Scientist: The target is a bacterial glutathione peroxidase.

Target sequence: MSIYSISVQLQDQSFSTLENYSGDVLLIVNTATGCGFTPQYAGLQDLYTTYHSKGFHVLDFPCNQFNEQAPGSDDDINTFCALHYDTTFPRFHKVDVNDENAAPLFTFLKDAKGGLLNDDIKWNFTKFLVNRQGQVIKRYAPQTDPKSIAKDIEALL

Starting binder: QNESEERLEEKMEQVFEVFLEFIESLFEEVMEEEEKGPLTEEKFFEIFMFHMKWFAKFYKEIFR

Here is the predicted structure of the unmutated complex.
């Protein structure tokens, strides 16, 4: 199965795929606006601003599964992110990333790059780097500073 | 009751899994730094403290 054929839900509730991102480097992140890790939004925005014109995107997937730290609607999430961090990278409809209702995209990502004991996502701000051919290259722990990912992005551009 | 004990066990399991992921990430950063040259005690402490500060932040949030 290609990552580009996987169904994703947009904030207007419609379903699409990642086909539009074929040929680009992607950083796919599960996020939460109520998390103490939200300062990472600034670093993610810096990566997007720096590399977007060279074929790079940050894909933001809000998730409420970790301590219920992404409450509210897509509009609430968008308002928070605009007000506090002025993010401009694509944000999708809120998803589950673990358990029976996990979004197919995250099932695919976890199968490609698992963790030490199991493949489950462990906390907010877990990141997956995808090359221009749709291959999952690396998984980053929640505390990984987005700035430190820049060298890996450059290697794939 | 049994419910409060189960809730604590679930949180401790989560803490353990997150800790292991943090430690793995810490070791990866140490190995990357060693490829650049001999790792100083100052650089190791900087890396270690960065990861521990974020883990402490996570820990406080899971238990409030």
């Amino acid at each position: 199965m290609s990552i580009y054929s996987i169904s994703v839900q947009l904030q207007d509730q419609s379903f699409s795929t990642l086909e539009n991102y074929s040929g680009d480097v992607l950083l796919i992140v599960n996020t939460a606006t109520g998390c103490g890790f939200t300062p990472q939004y600034a670093g993610l925005q810096d990566l997007y601003t720096t590399y977007h014109s060279k074929g790079f995107h940050v894909l933001d997937f809000p998730c409420n599964q970790f301590n219920e730290q992404a409450p509210g609607s897509d509009d609430d999430i968008n308002t928070f992110c605009a007000l506090h961090y002025d993010t401009t990278f694509p944000r999708f409809h809120k998803v589950d990333v673990n358990d029976e209702n996990a979004a197919p995209l995250f099932t695919f990502l976890k199968d490609a790059k698992g963790g030490l004991l199991n493949d489950d996502i462990k906390w907010n701000f877990t990141k997956f780097l995808v090359n221009r051919q749709g291959q999952v290259i690396k998984r980053y722990a929640p505390q990984t500073d987005p700035k430190s990912i820049a060298k890996d992005i450059e290697a794939l551009l | 009751q049994n419910e409060s004990e189960e809730r604590l066990e679930e949180k401790m399991e989560q803490v353990f899994e997150v800790f292991l992921e943090f430690i793995e990430s810490l070791f990866e950063e140490v190995m990357e730094e060693e490829e650049k040259g001999p790792l100083t005690e100052e650089k190791f402490f900087e890396i270690f403290m960065f990861h521990m500060k974020w883990f402490a932040k996570f820990y406080k949030e899971i238990f409030r």

All structures and binding effects here are computed, and only experiments could confirm them.

The first trial combines E32I and F50I. The binder's Glu32 forms salt bridges with the target's Lys138 and Lys151, while Phe50 grazes target Gln143 and Asp145. What happens?

Colleague: The variant is expected to be a much weaker binder. Neither isoleucine keeps a steady contact. Losing an acid opposite the lysines is a likely cost, though F50I may contribute.

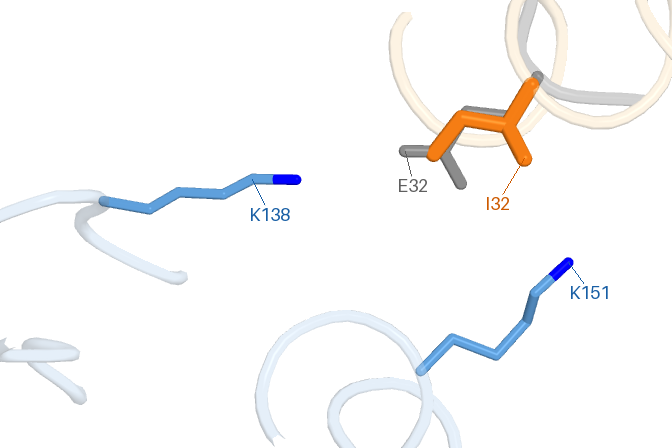
E32I beside target Lys138 and Lys151, with the old side chain gray, the new one orange and target residues blue. Dashes in these pictures mark polar contacts in a single prediction; some don't hold up in repeat predictions, and the text doesn't count them.

Scientist: What about L20M with F58H? Leu20 rests on the target's Leu117, and Phe58 on its Phe37 and Trp123.

Colleague: That ranks far lower, and the binder cannot be placed reliably. Polar histidine may be a poor partner for those aromatic rings, but there are no dependable contacts to check.

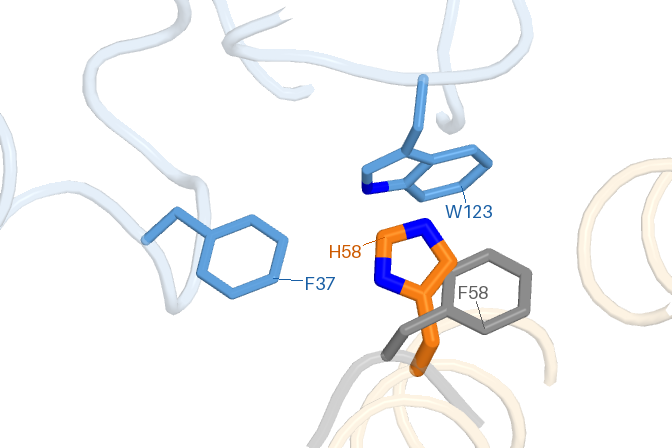
F58H with target Phe37 and Trp123.

Scientist: Next come F22M and I62L. Phe22 lies against target Phe37, Pro142 and Gln143, with a backbone hydrogen bond to Gln143. Ile62 touches target Trp123.

Colleague: The modelled interface improves, making this the template for further swaps. Met22 keeps only the Gln143 contacts, and Leu62 stays on Trp123. The binder's Gln14 and Lys57 gain hydrogen bonds to the target backbone, and its Trp54 reaches Pro142, though His51 loses a bond to Gln143. Flexible methionine may let the helices settle better.

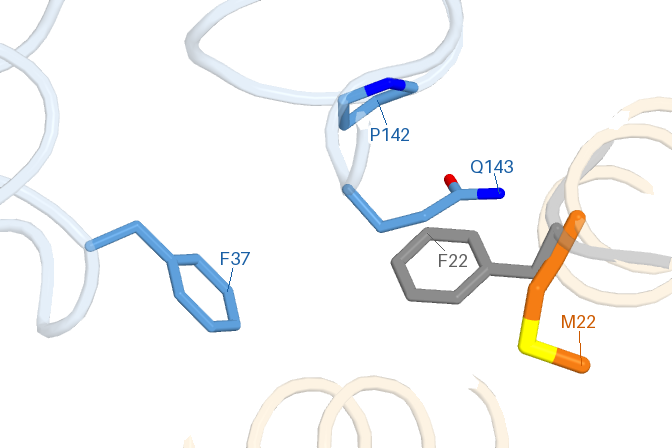
F22M with target Phe37, Pro142 and Gln143.

Scientist: And L20F with E61W? Leu20 sits on target Leu117. Glu61 touches target Gly36, and its backbone bonds to target Asn67.

Colleague: The pair is predicted to be very harmful. Phe20 spreads onto target Leu116, while Trp61 lies on target Cys35 and Gly36 without the Asn67 bond. Either ring could be too bulky for its site.

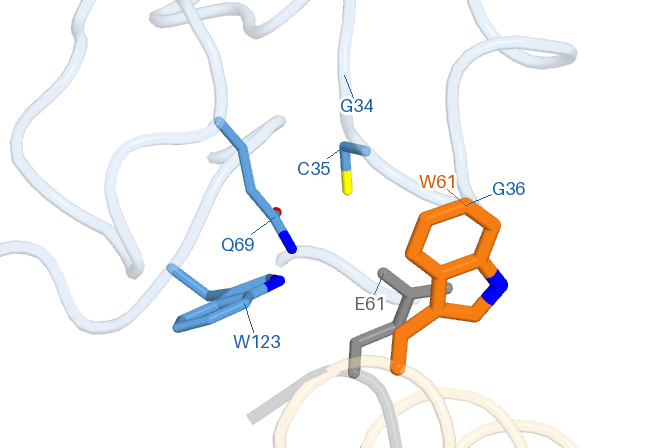
E61W with target Gly34, Cys35, Gly36, Gln69 and Trp123.

Scientist: How do F16T and E17D fare? Phe16 covers target Leu117, while Glu17 hydrogen-bonds to target Asn118 and forms a salt bridge with target Lys122.

Colleague: They are expected to hurt. Thr16 has no lasting contact, and Asp17 touches Lys122 but makes neither polar link. Both side chains probably fall short.

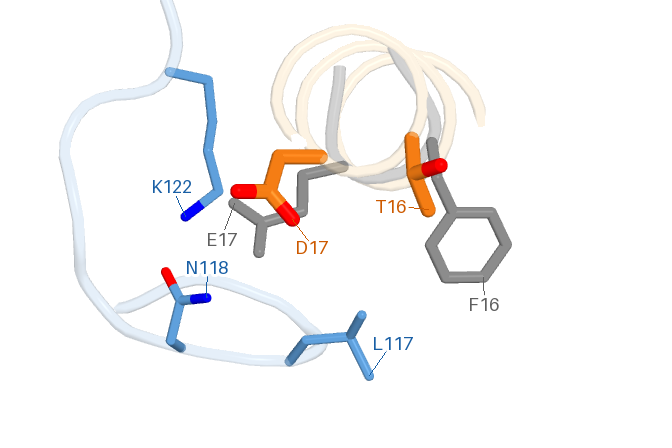
F16T and E17D with target Leu117, Asn118 and Lys122.

Scientist: Take Q14L with E61D. Gln14 bonds to the backbone of target Lys122 and leans on target Trp123. Glu61 meets target Gly36 and Asn67.

Colleague: This trial ranks lower. Leu14 touches Lys122 and Trp123, but its side chain cannot hydrogen-bond. Asp61 bonds to the Gly36 backbone and target Gln69, so the loss at position 14 seems the likelier cause.

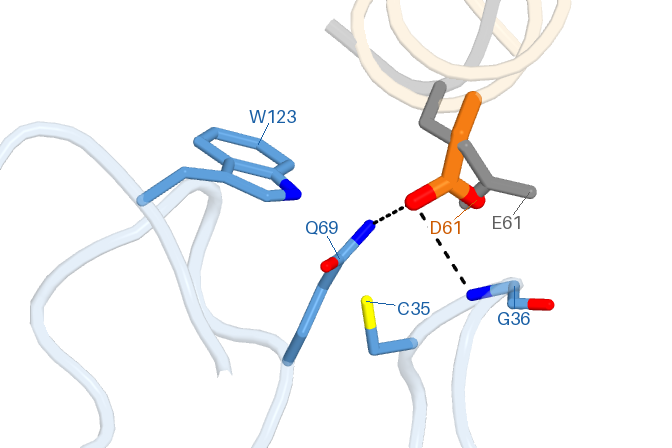
E61D with target Cys35, Gly36, Gln69 and Trp123.

Scientist: What of E21A and R64Q? Glu21 touches target Lys122 and Ala141 and pairs with the charge of Arg139. Arg64, at the binder's tail, bonds to the backbone of target Gly34.

Colleague: The modelled interface deteriorates sharply. Ala21 retains only Lys122, and Gln64 holds nothing steadily. Long, charged side chains probably anchor these separate spots, though their shares of the loss are unclear.

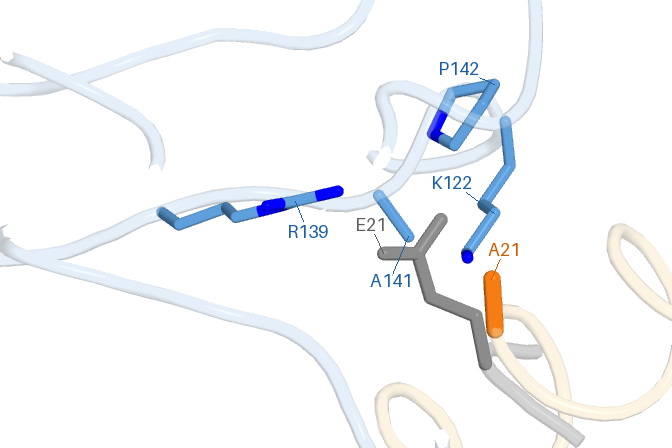
E21A with target Lys122, Arg139, Ala141 and Pro142.

Scientist: Now M22Y and L62D. Met22 contacts target Gln143, and Leu62 lies against target Trp123.

Colleague: A far weaker binder is expected, with no trustworthy docked position. Putting a charge against tryptophan's greasy face is plausibly costly, and tyrosine may crowd position 22.

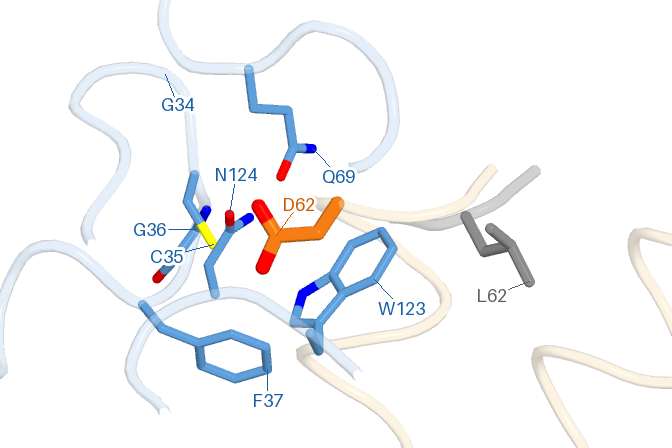
L62D, overlaid on the earlier design's pose, with target Gly34, Cys35, Gly36, Phe37, Gln69, Trp123 and Asn124.

Scientist: Consider K57L with R64L. Lys57 touches target Gly36 and Phe37 and bonds to the Gly36 backbone. Arg64 bonds to target Gly34.

Colleague: These swaps are expected to hurt badly. Leu57 keeps the packing without the hydrogen bond, and Leu64 loses its hold on the target. Both large drops involving position 64 remove the Gly34 bond, which suggests that arginine matters.

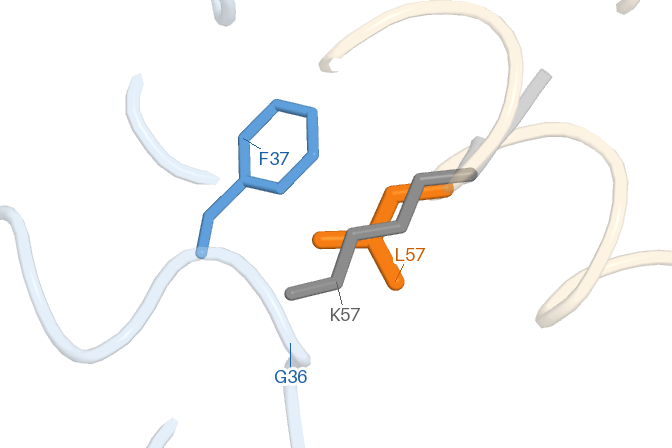
K57L with target Gly36 and Phe37.

Scientist: What about Q14H and F50H? Gln14 engages the target's Lys122 backbone and Trp123, while Phe50 only brushes target Gln143.

Colleague: They are predicted to be harmless, with no clear gain, so the template stays. His14 preserves glutamine's contacts, and His50 adds a hydrogen bond to the Gln143 backbone. Either both matter little or their effects cancel.

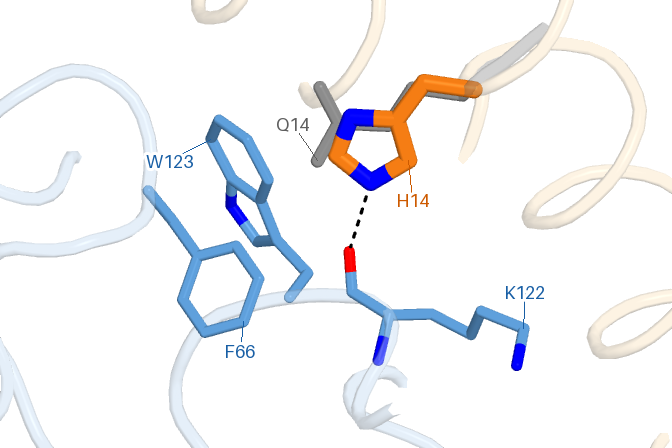
Q14H with target Phe66, Lys122 and Trp123.

Scientist: Then F50Y with E61D? Phe50 skims target Gln143, and Glu61 contacts target Gly36 and Asn67.

Colleague: This is expected to be a stronger binder, and it becomes the template. Tyr50 bonds to the Gln143 backbone, presumably through its added hydroxyl. Asp61 bonds to the Gly36 backbone and target Gln69. The binder's Glu24 and Leu62 also gain bonds to target Leu116 and Asn67, respectively. Both swaps seem to suit these polar loops, but neither can take sole credit.

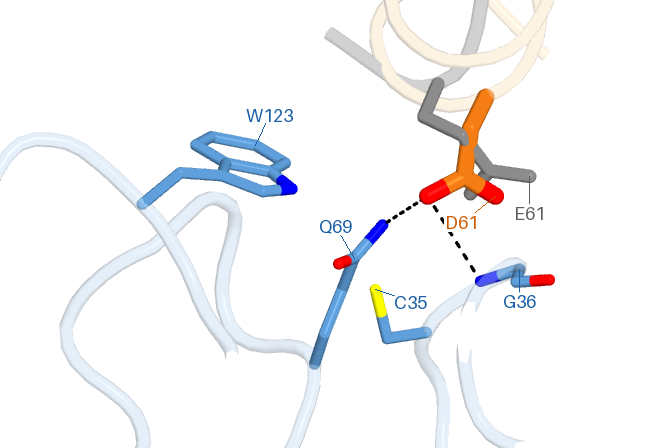
E61D with target Cys35, Gly36, Gln69 and Trp123.

Scientist: Next are M49N and K57V. Met49 has no regular target partner, and Lys57 now touches just target Phe37.

Colleague: The ranking is essentially unchanged, and the template stands. Asn49 stays clear of the target, while Val57 touches Gly36 and Phe37. Hydrogen bonds elsewhere come and go. Packing may be all that position 57 needs here, adding to the suspicion that R64L drove the earlier loss.

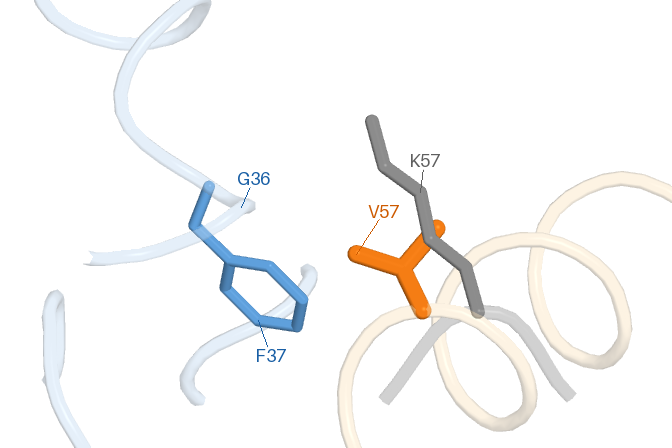
K57V with target Gly36 and Phe37.

Scientist: How about Q14I with M22F? Gln14 holds the target's Lys122 backbone and Trp123. Met22 touches target Gln143 and bonds to it through its backbone.

Colleague: The modelled interface deteriorates. Ile14 keeps only Trp123. Phe22 regains target Phe37 and Pro142 but lacks the Gln143 bond, and the binder's Trp54 leaves Pro142. The extra packing apparently does not repay the lost bonds.

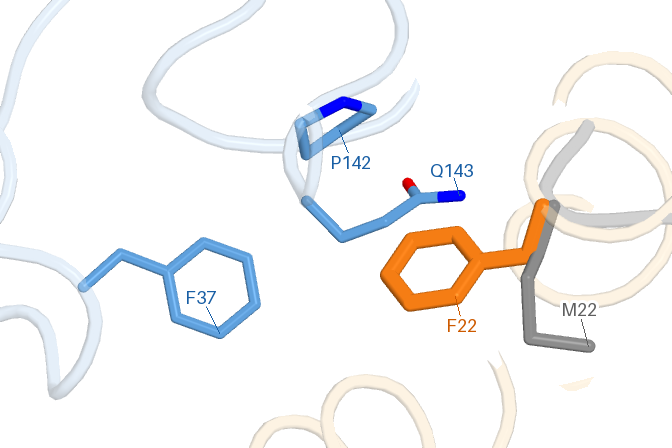
M22F with target Phe37, Pro142 and Gln143.

Scientist: And Q14L with I23M? Gln14 has those same partners, and Ile23 has no stable target contact.

Colleague: That is predicted to be harmful. Leu14 stays on target Trp123 without the Lys122 bond, and Met23 remains outside the interface. The missing bond is again the likely cause, although Met23 could affect the binder's fold.

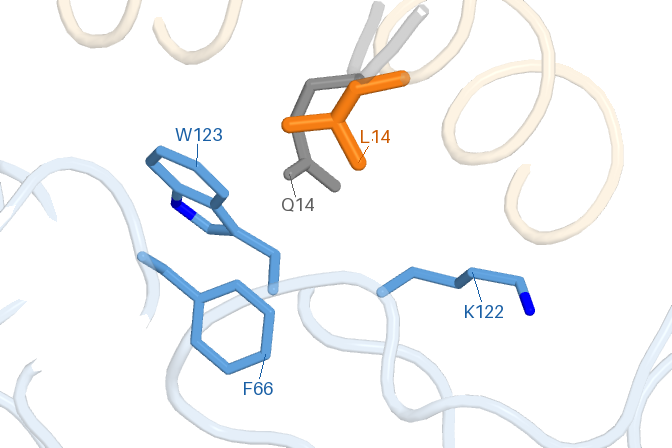
Q14L with target Phe66, Lys122 and Trp123.

Scientist: What do E24V and S25D do? Glu24 bonds to the backbone of target Leu116, while Ser25 lightly touches target Ala141, Gln143 and Thr144.

Colleague: The result is expected to be a weaker binder. Val24 merely rests on Leu116, and Asp25 bonds to Gln143. That new bond may not offset the lost one, and both new residues tend to be poor helix formers.

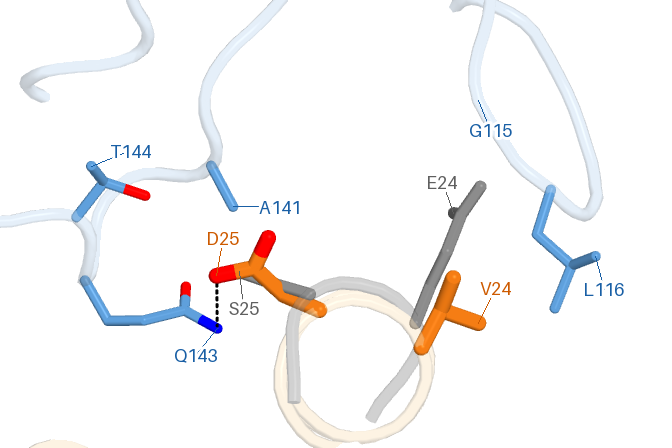
E24V and S25D with target Gly115, Leu116, Ala141, Gln143 and Thr144.

Scientist: Now L20V and H51N. Leu20 lies on target Leu117, and His51 on target Gln143.

Colleague: Together they are predicted to be helpful, giving a new template. Val20 keeps the Leu117 contact with less bulk, and Asn51 hydrogen-bonds to Gln143. Pairing amide with amide may explain the gain, though the smaller valine could contribute too.

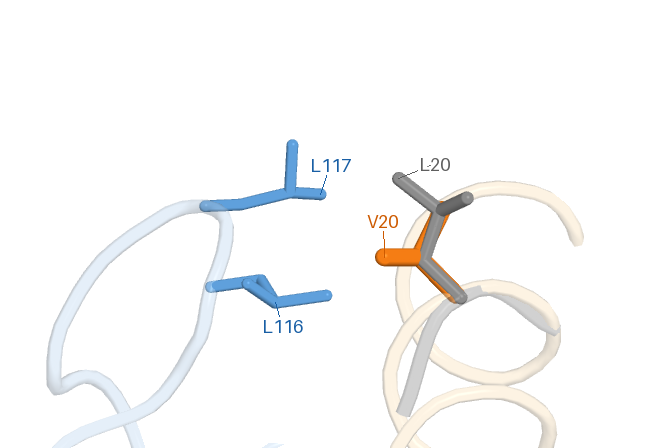
L20V with target Leu116 and Leu117.

Scientist: What about Q14H with M49N? Gln14 still meets the target's Lys122 backbone and Trp123, and Met49 has no steady partner.

Colleague: This ranks lower. His14 keeps both partners and adds target Phe66, while Asn49 makes no stable contact. The contacts don't explain the drop, and each swap appeared earlier in a neutral pair.

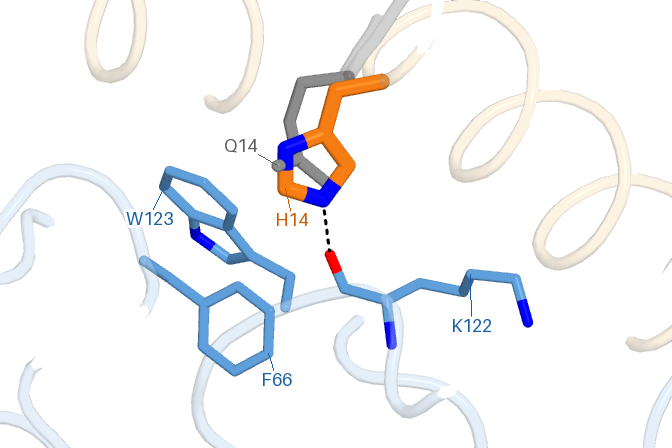
Q14H with target Phe66, Lys122 and Trp123.

Scientist: Take F16Y and L62F. Phe16 covers target Leu117. Leu62 touches target Asn67 and Trp123, with a backbone bond to Asn67.

Colleague: The modelled interface holds about level, so the template is kept. Tyr16 and Phe62 reproduce the old contacts. Both sites seem to accept another large side chain with a nonpolar face.

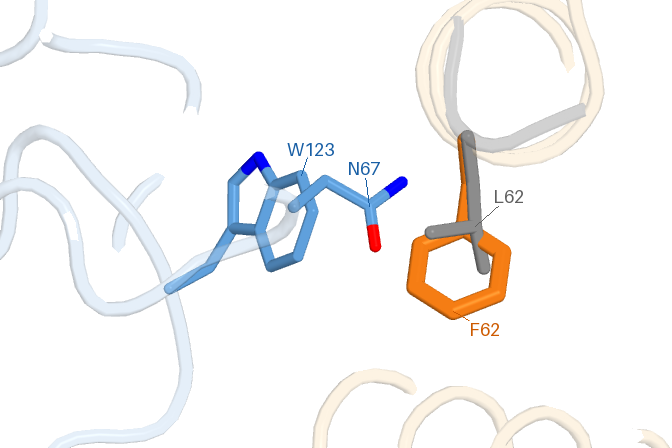
L62F with target Asn67 and Trp123.

Scientist: And Q14H with V15A? Gln14 engages target Lys122 and Trp123, while Val15 has no lasting target contact.

Colleague: The pair is expected to hurt. His14 again keeps those partners and reaches target Phe66. Ala15 stays off the target, and the binder's Leu62 loses its packing on target Asn67. Histidine may fit less well than glutamine despite making the same bond, but no trial isolates it.

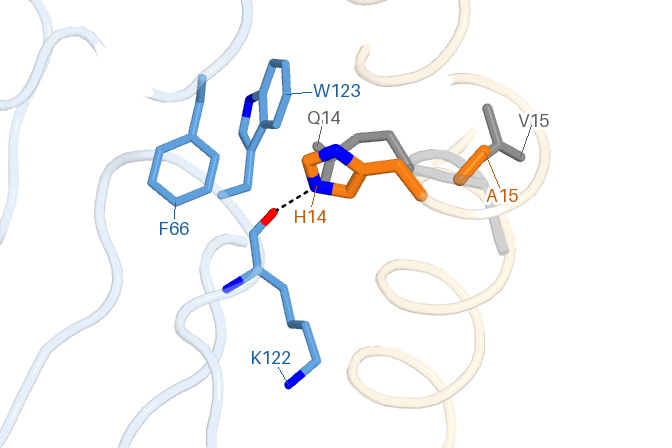
Q14H and V15A with target Phe66, Lys122 and Trp123.

Scientist: Which design comes out best overall?

Colleague: The template carrying F22M, I62L, F50Y, E61D, L20V and H51N. It ranks far higher than the start, and its interface is predicted with confidence.

Final binder: QNESEERLEEKMEQVFEVFVEMIESLFEEVMEEEEKGPLTEEKFFEIFMYNMKWFAKFYKDLFR

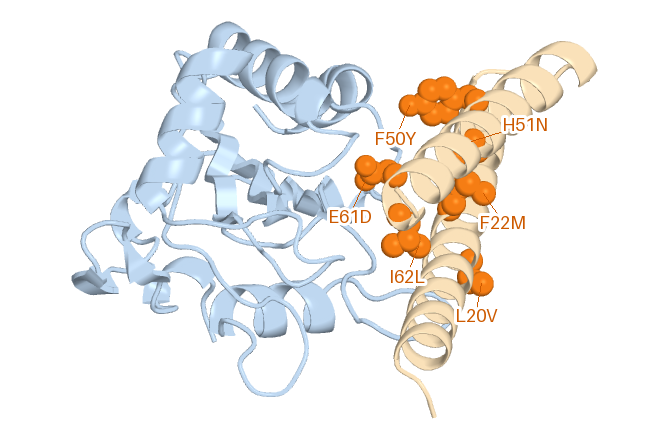
The final complex, with the target pale blue, the binder pale orange and side chains that differ from the start as orange spheres.

Scientist: So what does this target want from a binder?

Colleague: The predictions favor nonpolar packing bordered by well-placed polar groups, though paired swaps leave individual roles uncertain. On the binder's first helix, they favor an aromatic at 16 and compact valine at 20 against target Leu117, and methionine at 22 beside target Gln143. Gln14 and Glu24 supply hydrogen bonds to the target backbone, Glu17 reaches target Lys122, and Glu21 and Glu32 pair with target Arg139 and Lys138.

On the second helix, Trp54, Phe58 and leucine or phenylalanine at 62 cover the target's Phe37 and Trp123 patch. Tyr50 and Asn51 bond to target Gln143, Asp61 to target Gly36 and Gln69, and the tail's Arg64 to target Gly34.

The predictions argue against nonpolar replacements at 14 or 24, shortening 16 or 17, and removing the charges at 21, 32 or 64. They also disfavor bulky rings at 20, 22 or 61, and polar residues at 58 or 62.